# Editing a helical minibinder against a PssE/Cps14G glycosyltransferase

The target was a PssE/Cps14G family polysaccharide biosynthesis glycosyltransferase from Lactobacillaceae, possibly a single domain of it.

Target sequence: MIFIVLGSQKFQFNRLLKYIDELISENKIMGTVVAQCGHSDYTPQNYKGVPFYNQDEFKRIVSDADIIITHAGTGAIITALKNNKKVIAMPRLKDYAEHVDNHQIQIVKNFVKKNYILEAHDKDSLLKGISNIKNHQFAKFKSNNSAYINTIKDFLINE

The site comprised the largely hydrophobic face of its C-terminal helix and the adjoining surface, and the binder was a 75-residue miniprotein.

Starting binder: MTAYEILKIIFEELLKNGDLEGFKEVLRAVIADYNRQEKAFEDAGFADYEAYEKFYNEGEAIFKLALEYIAKFRQ

This is the structural model for those sequences.
Amino acid sequence: MIFIVLGSQKFQFNRLLKYIDELISENKIMGTVVAQCGHSDYTPQNYKGVPFYNQDEFKRIVSDADIIITHAGTGAIITALKNNKKVIAMPRLKDYAEHVDNHQIQIVKNFVKKNYILEAHDKDSLLKGISNIKNHQFAKFKSNNSAYINTIKDFLINE
Amino acid sequence: MTAYEILKIIFEELLKNGDLEGFKEVLRAVIADYNRQEKAFEDAGFADYEAYEKFYNEGEAIFKLALEYIAKFRQ
Repeated sequence: MIFIVLGSQKFQFNRLLKYIDELISENKIMGTVVAQCGHSDYTPQNYKGVPFYNQDEFKRIVSDADIIITHAGTGAIITALKNNKKVIAMPRLKDYAEHVDNHQIQIVKNFVKKNYILEAHDKDSLLKGISNIKNHQFAKFKSNNSAYINTIKDFLINE
Repeated sequence: MTAYEILKIIFEELLKNGDLEGFKEVLRAVIADYNRQEKAFEDAGFADYEAYEKFYNEGEAIFKLALEYIAKFRQ
């Protein structure tokens, strides 16, 4: 399953949603696609999109996802990585009125340089990312602290 | 001194004194402080990723240290 997450920013990011719709209609994406569209007003035609899931539904969908496709916000990227998900991030761009500036370009470059995520910037790179992500060997994101904490908590209760 | 270095000294002293309840109290405080700081990073939207990465790595080292001393108390 692919989960698309646009965050809560009040800017449109219809460009990402439309690319995914086109790729599905062209039979280039297989499997289930679900989106949290946020404030974007484009309605997906070939997949389920809702503005916002509640917290419990969001956690369940993230848990079921194989791939997270998101905007290049630091919070969105880190949240997906902490859930051990494979991530493709597309930066919001000022020229498309998707953000006030282009700062997400540098954010995505930093995570790609560390080999934590894949970048997409257009429909073709998005498809290439989706096609290649199963075999991509990512660097391990530091996500083990909750497991350590749970082990320590077990000691605190039982000893 | 770093927090790691300070905690190592404290854990060693607690172990030498056989002070299991003091050790558990320190572990509770360490977890509570880590969770408070991680929530602050989350509430800030992880805007300073380099600071978050440093915080996360320091926390990981501290938790590994804690597990080391848990094993020593069980022996």

Binder helices 2 and 3 lay against target Tyr148, Ile149, Ile152, Phe155 and Leu156, while the region around their connecting loop reached target Ile78 and Lys82. All structures and binding effects here were computed, not measured. Each mutant was compared with the parent sequence, the best design up to that point.

## 1. Glu60→Gln

Glu60, on binder helix 3, rested against target Tyr148. With glutamine there, predicted binding was essentially unchanged, and the parent sequence stayed. Gln60 kept the ring contact and hydrogen-bonded to target Asn145, but neither this bond nor new contacts elsewhere brought a clear benefit.

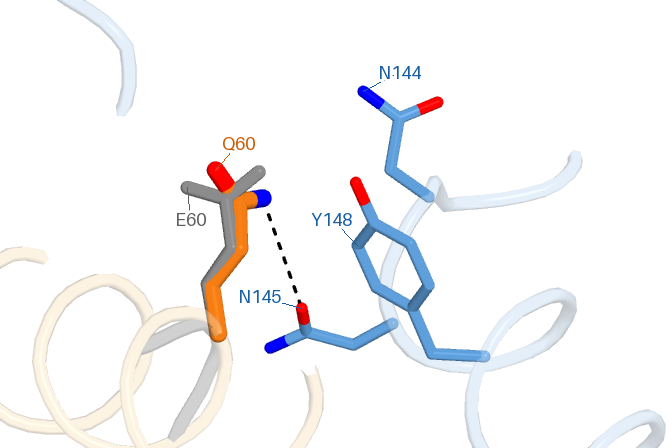
Glu60→Gln, with the old side chain in gray overlaid on the new pose, the new one in orange, and target Asn144, Asn145 and Tyr148 in blue. Here and below, any dashes link polar atoms that lie close in one sampled model; the discussion ignores those that don't recur across predictions.

## 2. Glu60→Leu

The same glutamate beside target Tyr148 became leucine. The edit was predicted to be tolerated, without a gain, and was not kept. Leu60 lay against target Asn145 and Tyr148, suggesting that this position needed no charge to cover the ring.

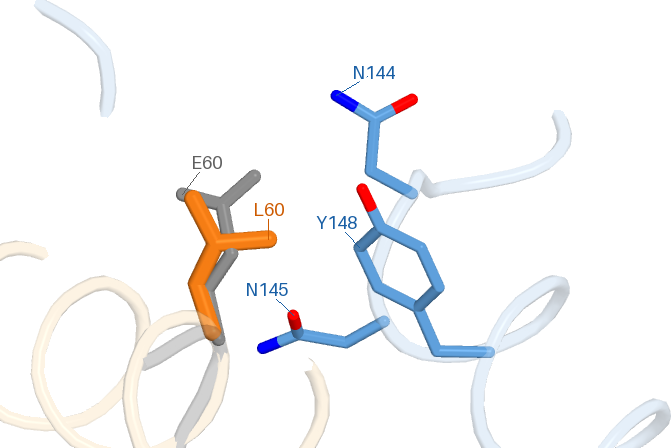
Glu60→Leu beside target Asn144, Asn145 and Tyr148.

## 3. Tyr49→Met and Glu50→Asp

Early in binder helix 3, Tyr49 touched target Ile78 and Phe111, while Glu50 had no consistent partner. This mutant came out far ahead in the prediction and became the parent sequence.

Met49 settled among target Val5, Leu6, Ala76 and Thr79, and Asp50 hydrogen-bonded to the backbone and side chain of target Ser8. Flexible methionine probably reached a nonpolar recess that the rigid ring could not, although this mutant alone could not separate the edits.

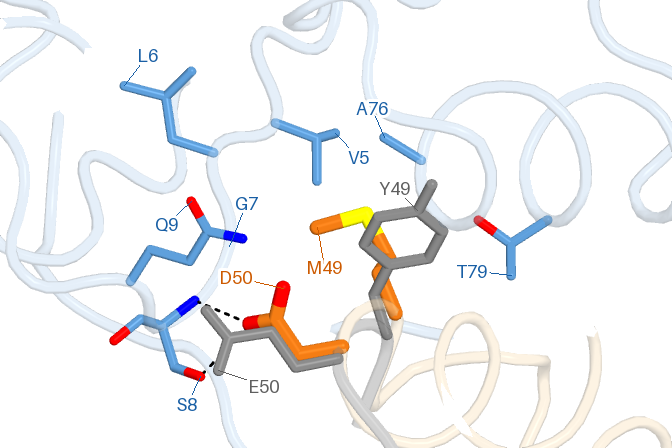
Tyr49→Met and Glu50→Asp with target Val5 through Gln9, Ala76 and Thr79.

## 4. Tyr56→Leu and Ile70→Phe

On binder helix 3, Tyr56 contacted target Thr74, Ile78 and Ser143 and hydrogen-bonded to the backbone of Asn144 and Asn145. Binder Ile70 touched target Ile152 and Phe155. Predicted binding was greatly reduced, and the edits were dropped.

In a shifted pose, Leu56 met target Phe141 and Lys142, and Phe70 reached only Phe155. Losing the tyrosine's hydrogen bonds or the isoleucine's fit could each have contributed.

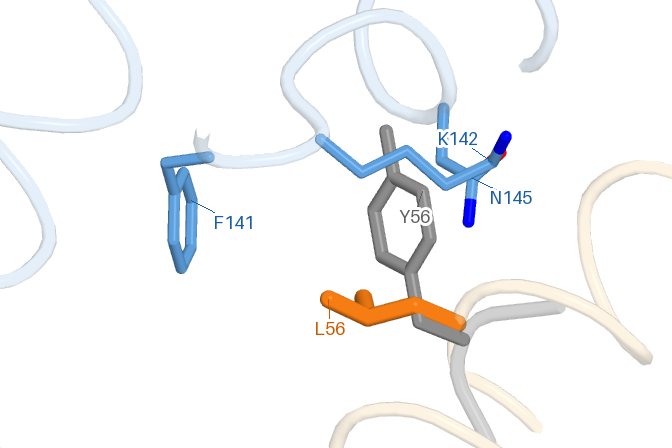
Tyr56→Leu near target Phe141, Lys142 and Asn145.

## 5. Tyr52→Arg and Arg74→Pro

Binder Tyr52 covered target Ile78, Thr79 and Lys82, while Arg74, at the end of helix 3, grazed target Phe155. The mutant was far inferior by the score and was discarded.

Arg52 hydrogen-bonded to target Thr79 but lost the ring's packing, and Pro74 made no lasting contact. A positive charge near target Lys82 may have been unfavorable, and proline may have frayed the helix.

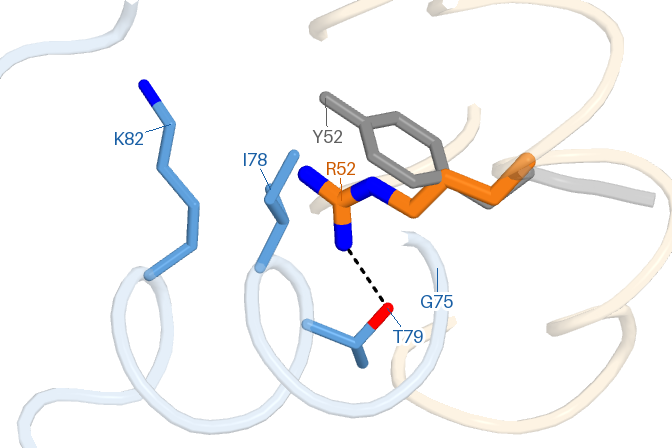
Tyr52→Arg with target Gly75, Ile78, Thr79 and Lys82.

## 6. Glu53→Gln and Ile70→Val

Glu53, on binder helix 3, hydrogen-bonded to the backbone of target Thr74 and Gly75, and Ile70 sat against target Ile152 and Phe155. Together the edits were predicted to be very damaging, and neither was retained.

Gln53 had no stable partner, and Val70 lost Ile152. Because Thr74 and Gly75 began a target helix, their exposed backbone amides plausibly favored a carboxylate, though the shorter valine could also have been responsible.

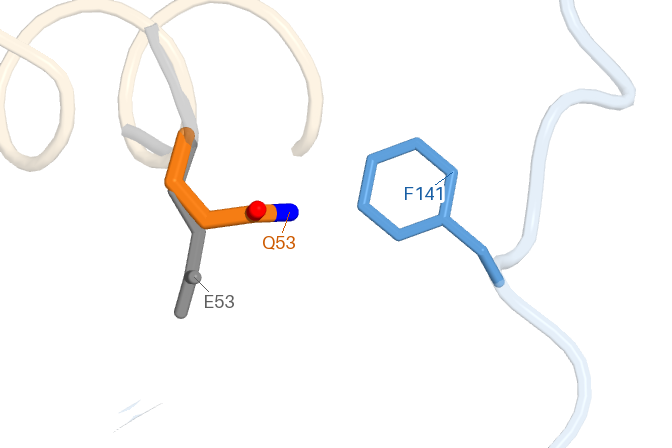
Glu53→Gln with target Phe141.

## 7. Arg28→Ala and Glu53→Leu

Arg28, on binder helix 2, leaned on target Leu156, while Glu53 capped the target helix at Thr74 and Gly75. This pair came out far behind in the prediction and was set aside.

The pose moved, leaving Ala28 just brushing target Leu156 and Leu53 skimming target Lys114 and Tyr116. Leucine's inability to cap a helix was a likely cause, but its effect was not isolated.

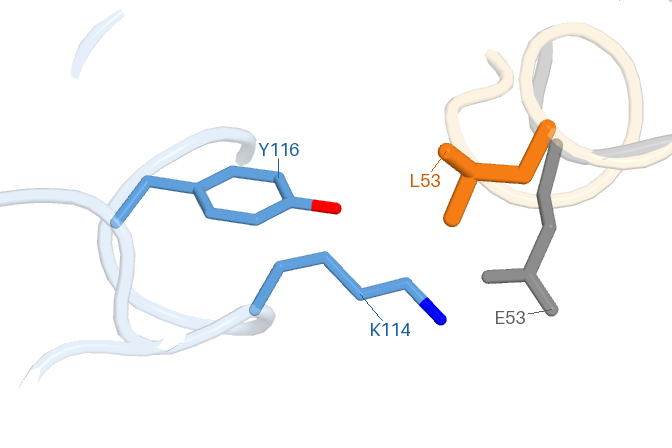
Glu53→Leu near target Lys114 and Tyr116.

## 8. Glu42→Ser

Glu42, late in binder helix 2, had no persistent contact with the target. Serine reduced predicted binding, so the parent sequence stood. Ser42 had no partner either; elsewhere, binder Met49 gained target Phe58 and binder Tyr52 lost target Thr79. The contacts did not clearly explain the result.

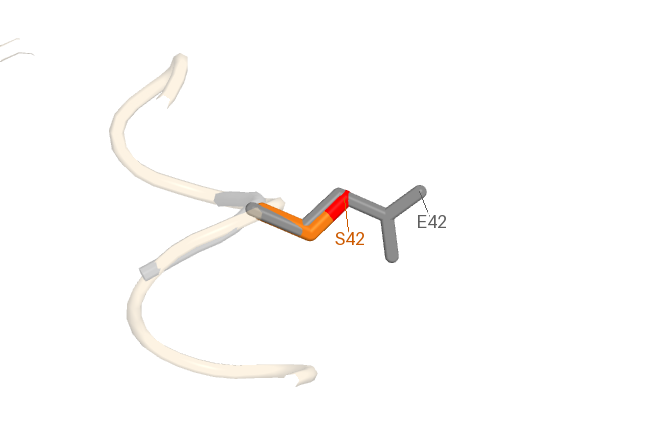
Glu42→Ser, with no target residue close enough to draw.

## 9. Glu38→Pro and Asn57→Glu

Glu38, on binder helix 2, formed a salt bridge with target Lys82, and Asn57, on helix 3, lightly touched target Thr74. By the score this mutant was far inferior, and it went no further.

Pro38 lost the salt bridge, Glu57 remained marginal, and several contacts around the binder's loop disappeared. Proline probably distorted the helix leading into that loop, although Glu57 could have contributed.

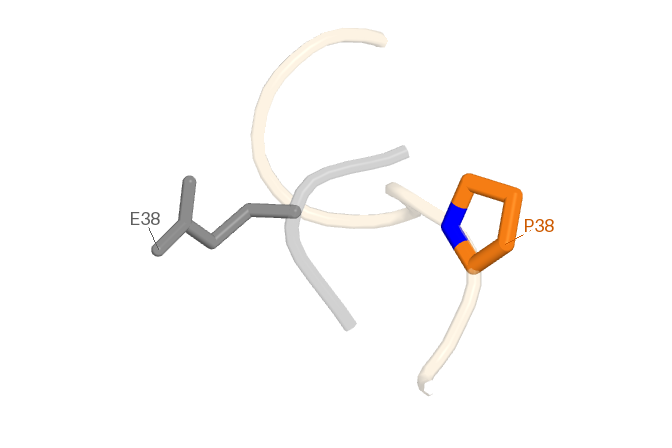
Glu38→Pro, with no target residue within drawing distance.

## 10. Ile70→Trp

Binder Ile70, nestled against target Ile152 and Phe155, was now edited alone. Tryptophan was predicted to be highly damaging and was not kept.

Trp70 met target Phe155 and Glu159, the pose shifted, and binder Phe23, Leu27 and Arg28 lost contacts with the target's terminal helix. The indole seemed too bulky for this seam. Like phenylalanine and valine before it, it failed to preserve the Ile152 contact.

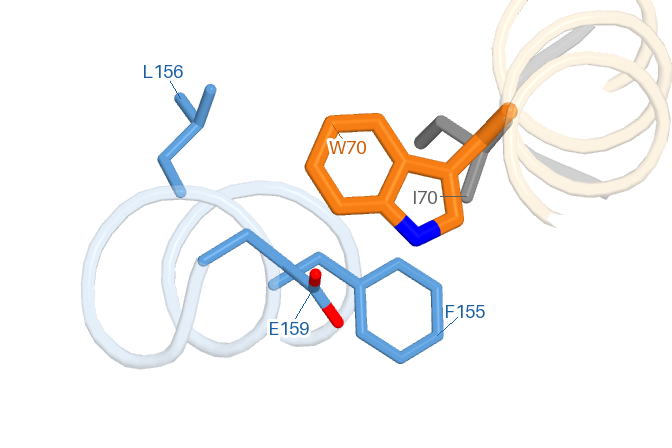
Ile70→Trp beside target Phe155, Leu156 and Glu159.

## 11. Ala47→Ile

Ala47, in the binder's loop, touched target Gln55 and Phe58. Predicted binding was improved with isoleucine, and this mutant became the parent sequence.

Ile47 kept the same partners, while binder Met49 gained target Gly7 and binder Ala44 lost Gln55. The larger aliphatic side chain probably buried more of the Phe58 ring.

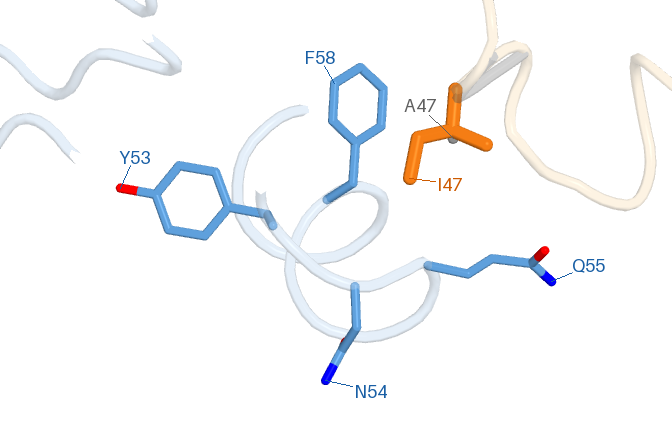
Ala47→Ile with target Tyr53, Asn54, Gln55 and Phe58.

## 12. Asp50→Glu

Binder Asp50 hydrogen-bonded to target Ser8 and touched Gln9. Restoring the original glutamate left predicted binding about unchanged, so aspartate stayed.

Glu50 still engaged the backbone and side chain of Ser8. Either acid apparently served, which pointed to Met49 as the main source of the gain in mutant 3.

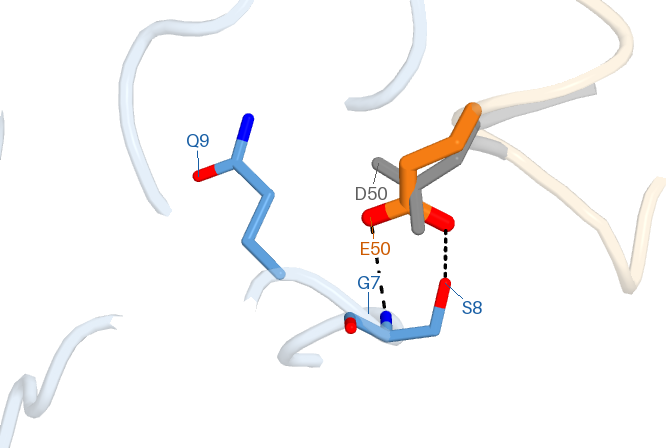
Asp50→Glu against target Gly7, Ser8 and Gln9.

## 13. Asp50→Thr and Ala66→Trp

Binder Asp50 held target Ser8, while Ala66, farther along helix 3, scarcely reached target Ile152. The mutant fell far behind in the prediction and was dropped.

Thr50 bonded to the Ser8 side chain but not its backbone. Trp66 contacted target Thr151, Ile152 and Phe155, yet binder Met49 lost target Leu6 and Gly7. Either a looser hold on the target loop or wedging by tryptophan could have displaced the methionine.

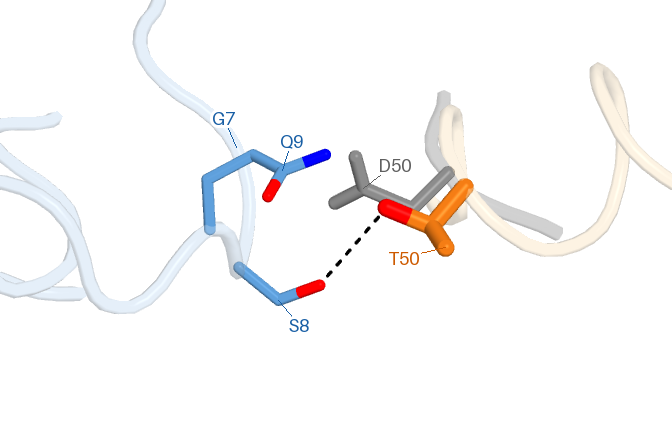
Asp50→Thr against target Gly7, Ser8 and Gln9.

## 14. Asp43→Leu

Asp43, at the end of binder helix 2, hydrogen-bonded through its backbone to target Lys59. Leucine was predicted to be tolerated but offered no advantage, and the parent sequence remained. Leu43 made the same backbone bond, which presumably explained why the side chain mattered little.

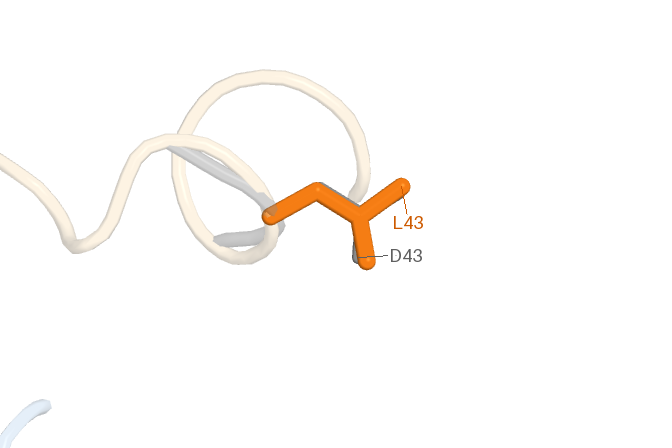
Asp43→Leu, with no target residue near enough to show.

## 15. Leu27→Ala and Lys64→Arg

Leu27, on binder helix 2, contacted target Ile152, Phe155 and Leu156, and Lys64, on helix 3, lay along target Tyr148. The mutant came out about level in the prediction and was not adopted.

Ala27 retained only Leu156, while Arg64 added a hydrogen bond to Tyr148. The effects may have canceled, or both may have been small.

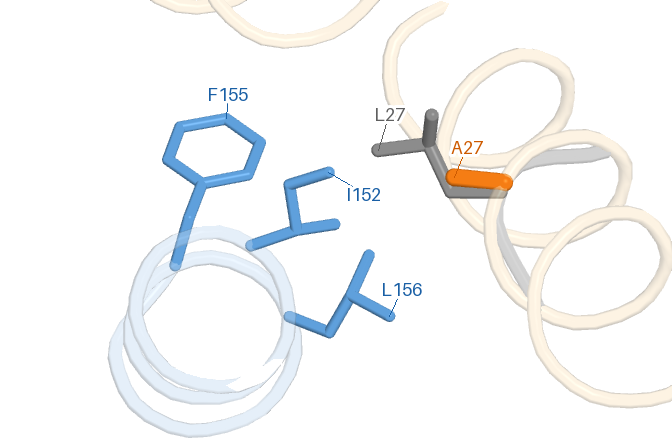
Leu27→Ala facing target Ile152, Phe155 and Leu156.

## 16. Met49→Ile

Binder Met49 lay among target Val5, Leu6, Gly7 and Ala76. With isoleucine, predicted binding was sharply reduced, so methionine stayed.

Ile49 left those residues for target Phe111, a partner of the original tyrosine, and binder Glu38 and Tyr52 lost packing against target Lys82. Hydrophobicity alone seemed insufficient; the recess probably required a long, unbranched side chain.

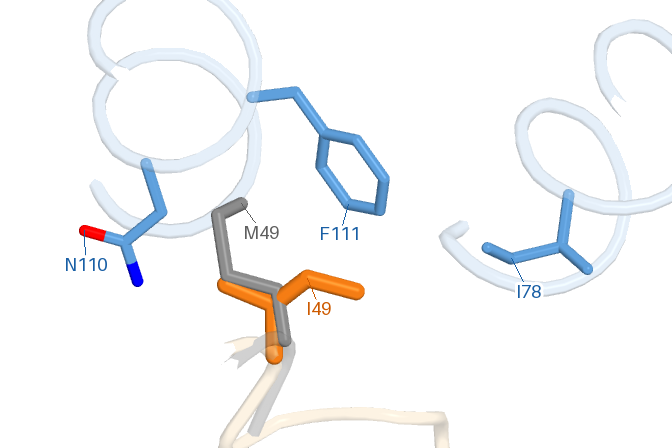
Met49→Ile with target Ile78, Asn110 and Phe111.

## 17. Asp50→Glu and Tyr56→Glu

Binder Asp50 bonded to target Ser8, while Tyr56 spanned from target Thr74 and Ile78 to Asn144 and Asn145. The combination was predicted to be severely damaging and was discarded.

The pose changed, Glu50 lost its hold on the target, and Glu56 bonded to Asn145 without the ring's packing. Since Asp50→Glu alone had been tolerated in this parent sequence, losing Tyr56 was the likely cause.

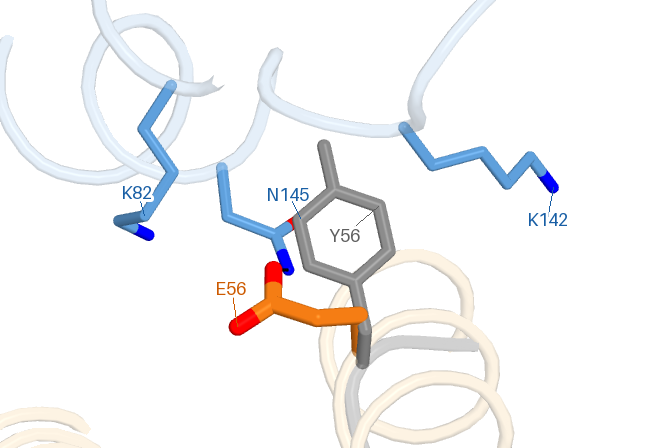
Tyr56→Glu near target Lys82, Lys142 and Asn145.

## The final design and what the target favors

The best design was mutant 11, which carried Ala47→Ile, Tyr49→Met and Glu50→Asp. It was far superior to the start by the score, and its interface was predicted with confidence.

Final binder: MTAYEILKIIFEELLKNGDLEGFKEVLRAVIADYNRQEKAFEDAGFIDMDAYEKFYNEGEAIFKLALEYIAKFRQ

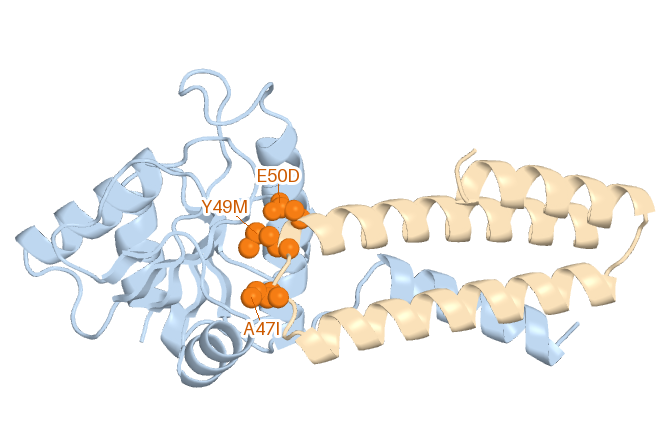
The final complex, with the target in pale blue, the binder in pale orange and the side chains that differ from the start as orange spheres.

The predictions favored a binder that joined two patches. Along the target's terminal helix, binder Leu20, Phe23, Leu27, Ile31, Phe63, Leu67 and Ile70 formed a hydrophobic face. Most went untested, but every mutant replacing Ile70 fell far behind. At the other patch, the predictions favored flexible methionine at binder position 49, reaching target Val5 and Leu6; isoleucine over alanine at 47, against target Phe58; and either acid at 50, beside target Ser8.

Between the patches, they favored keeping binder Tyr56 for its packing and hydrogen bonds. Paired edits also suggested, less firmly, keeping an aromatic ring at 52, a helix-capping carboxylate at 53 and an acid at 38 facing target Lys82. Binder positions 43 and 60 tolerated the changes tried, whereas Glu42 was preferred to serine despite lacking a partner. The predictions argued against a branched side chain at 49, extra bulk at 70 and, more tentatively, tryptophan at 66 or proline in the binder's helices.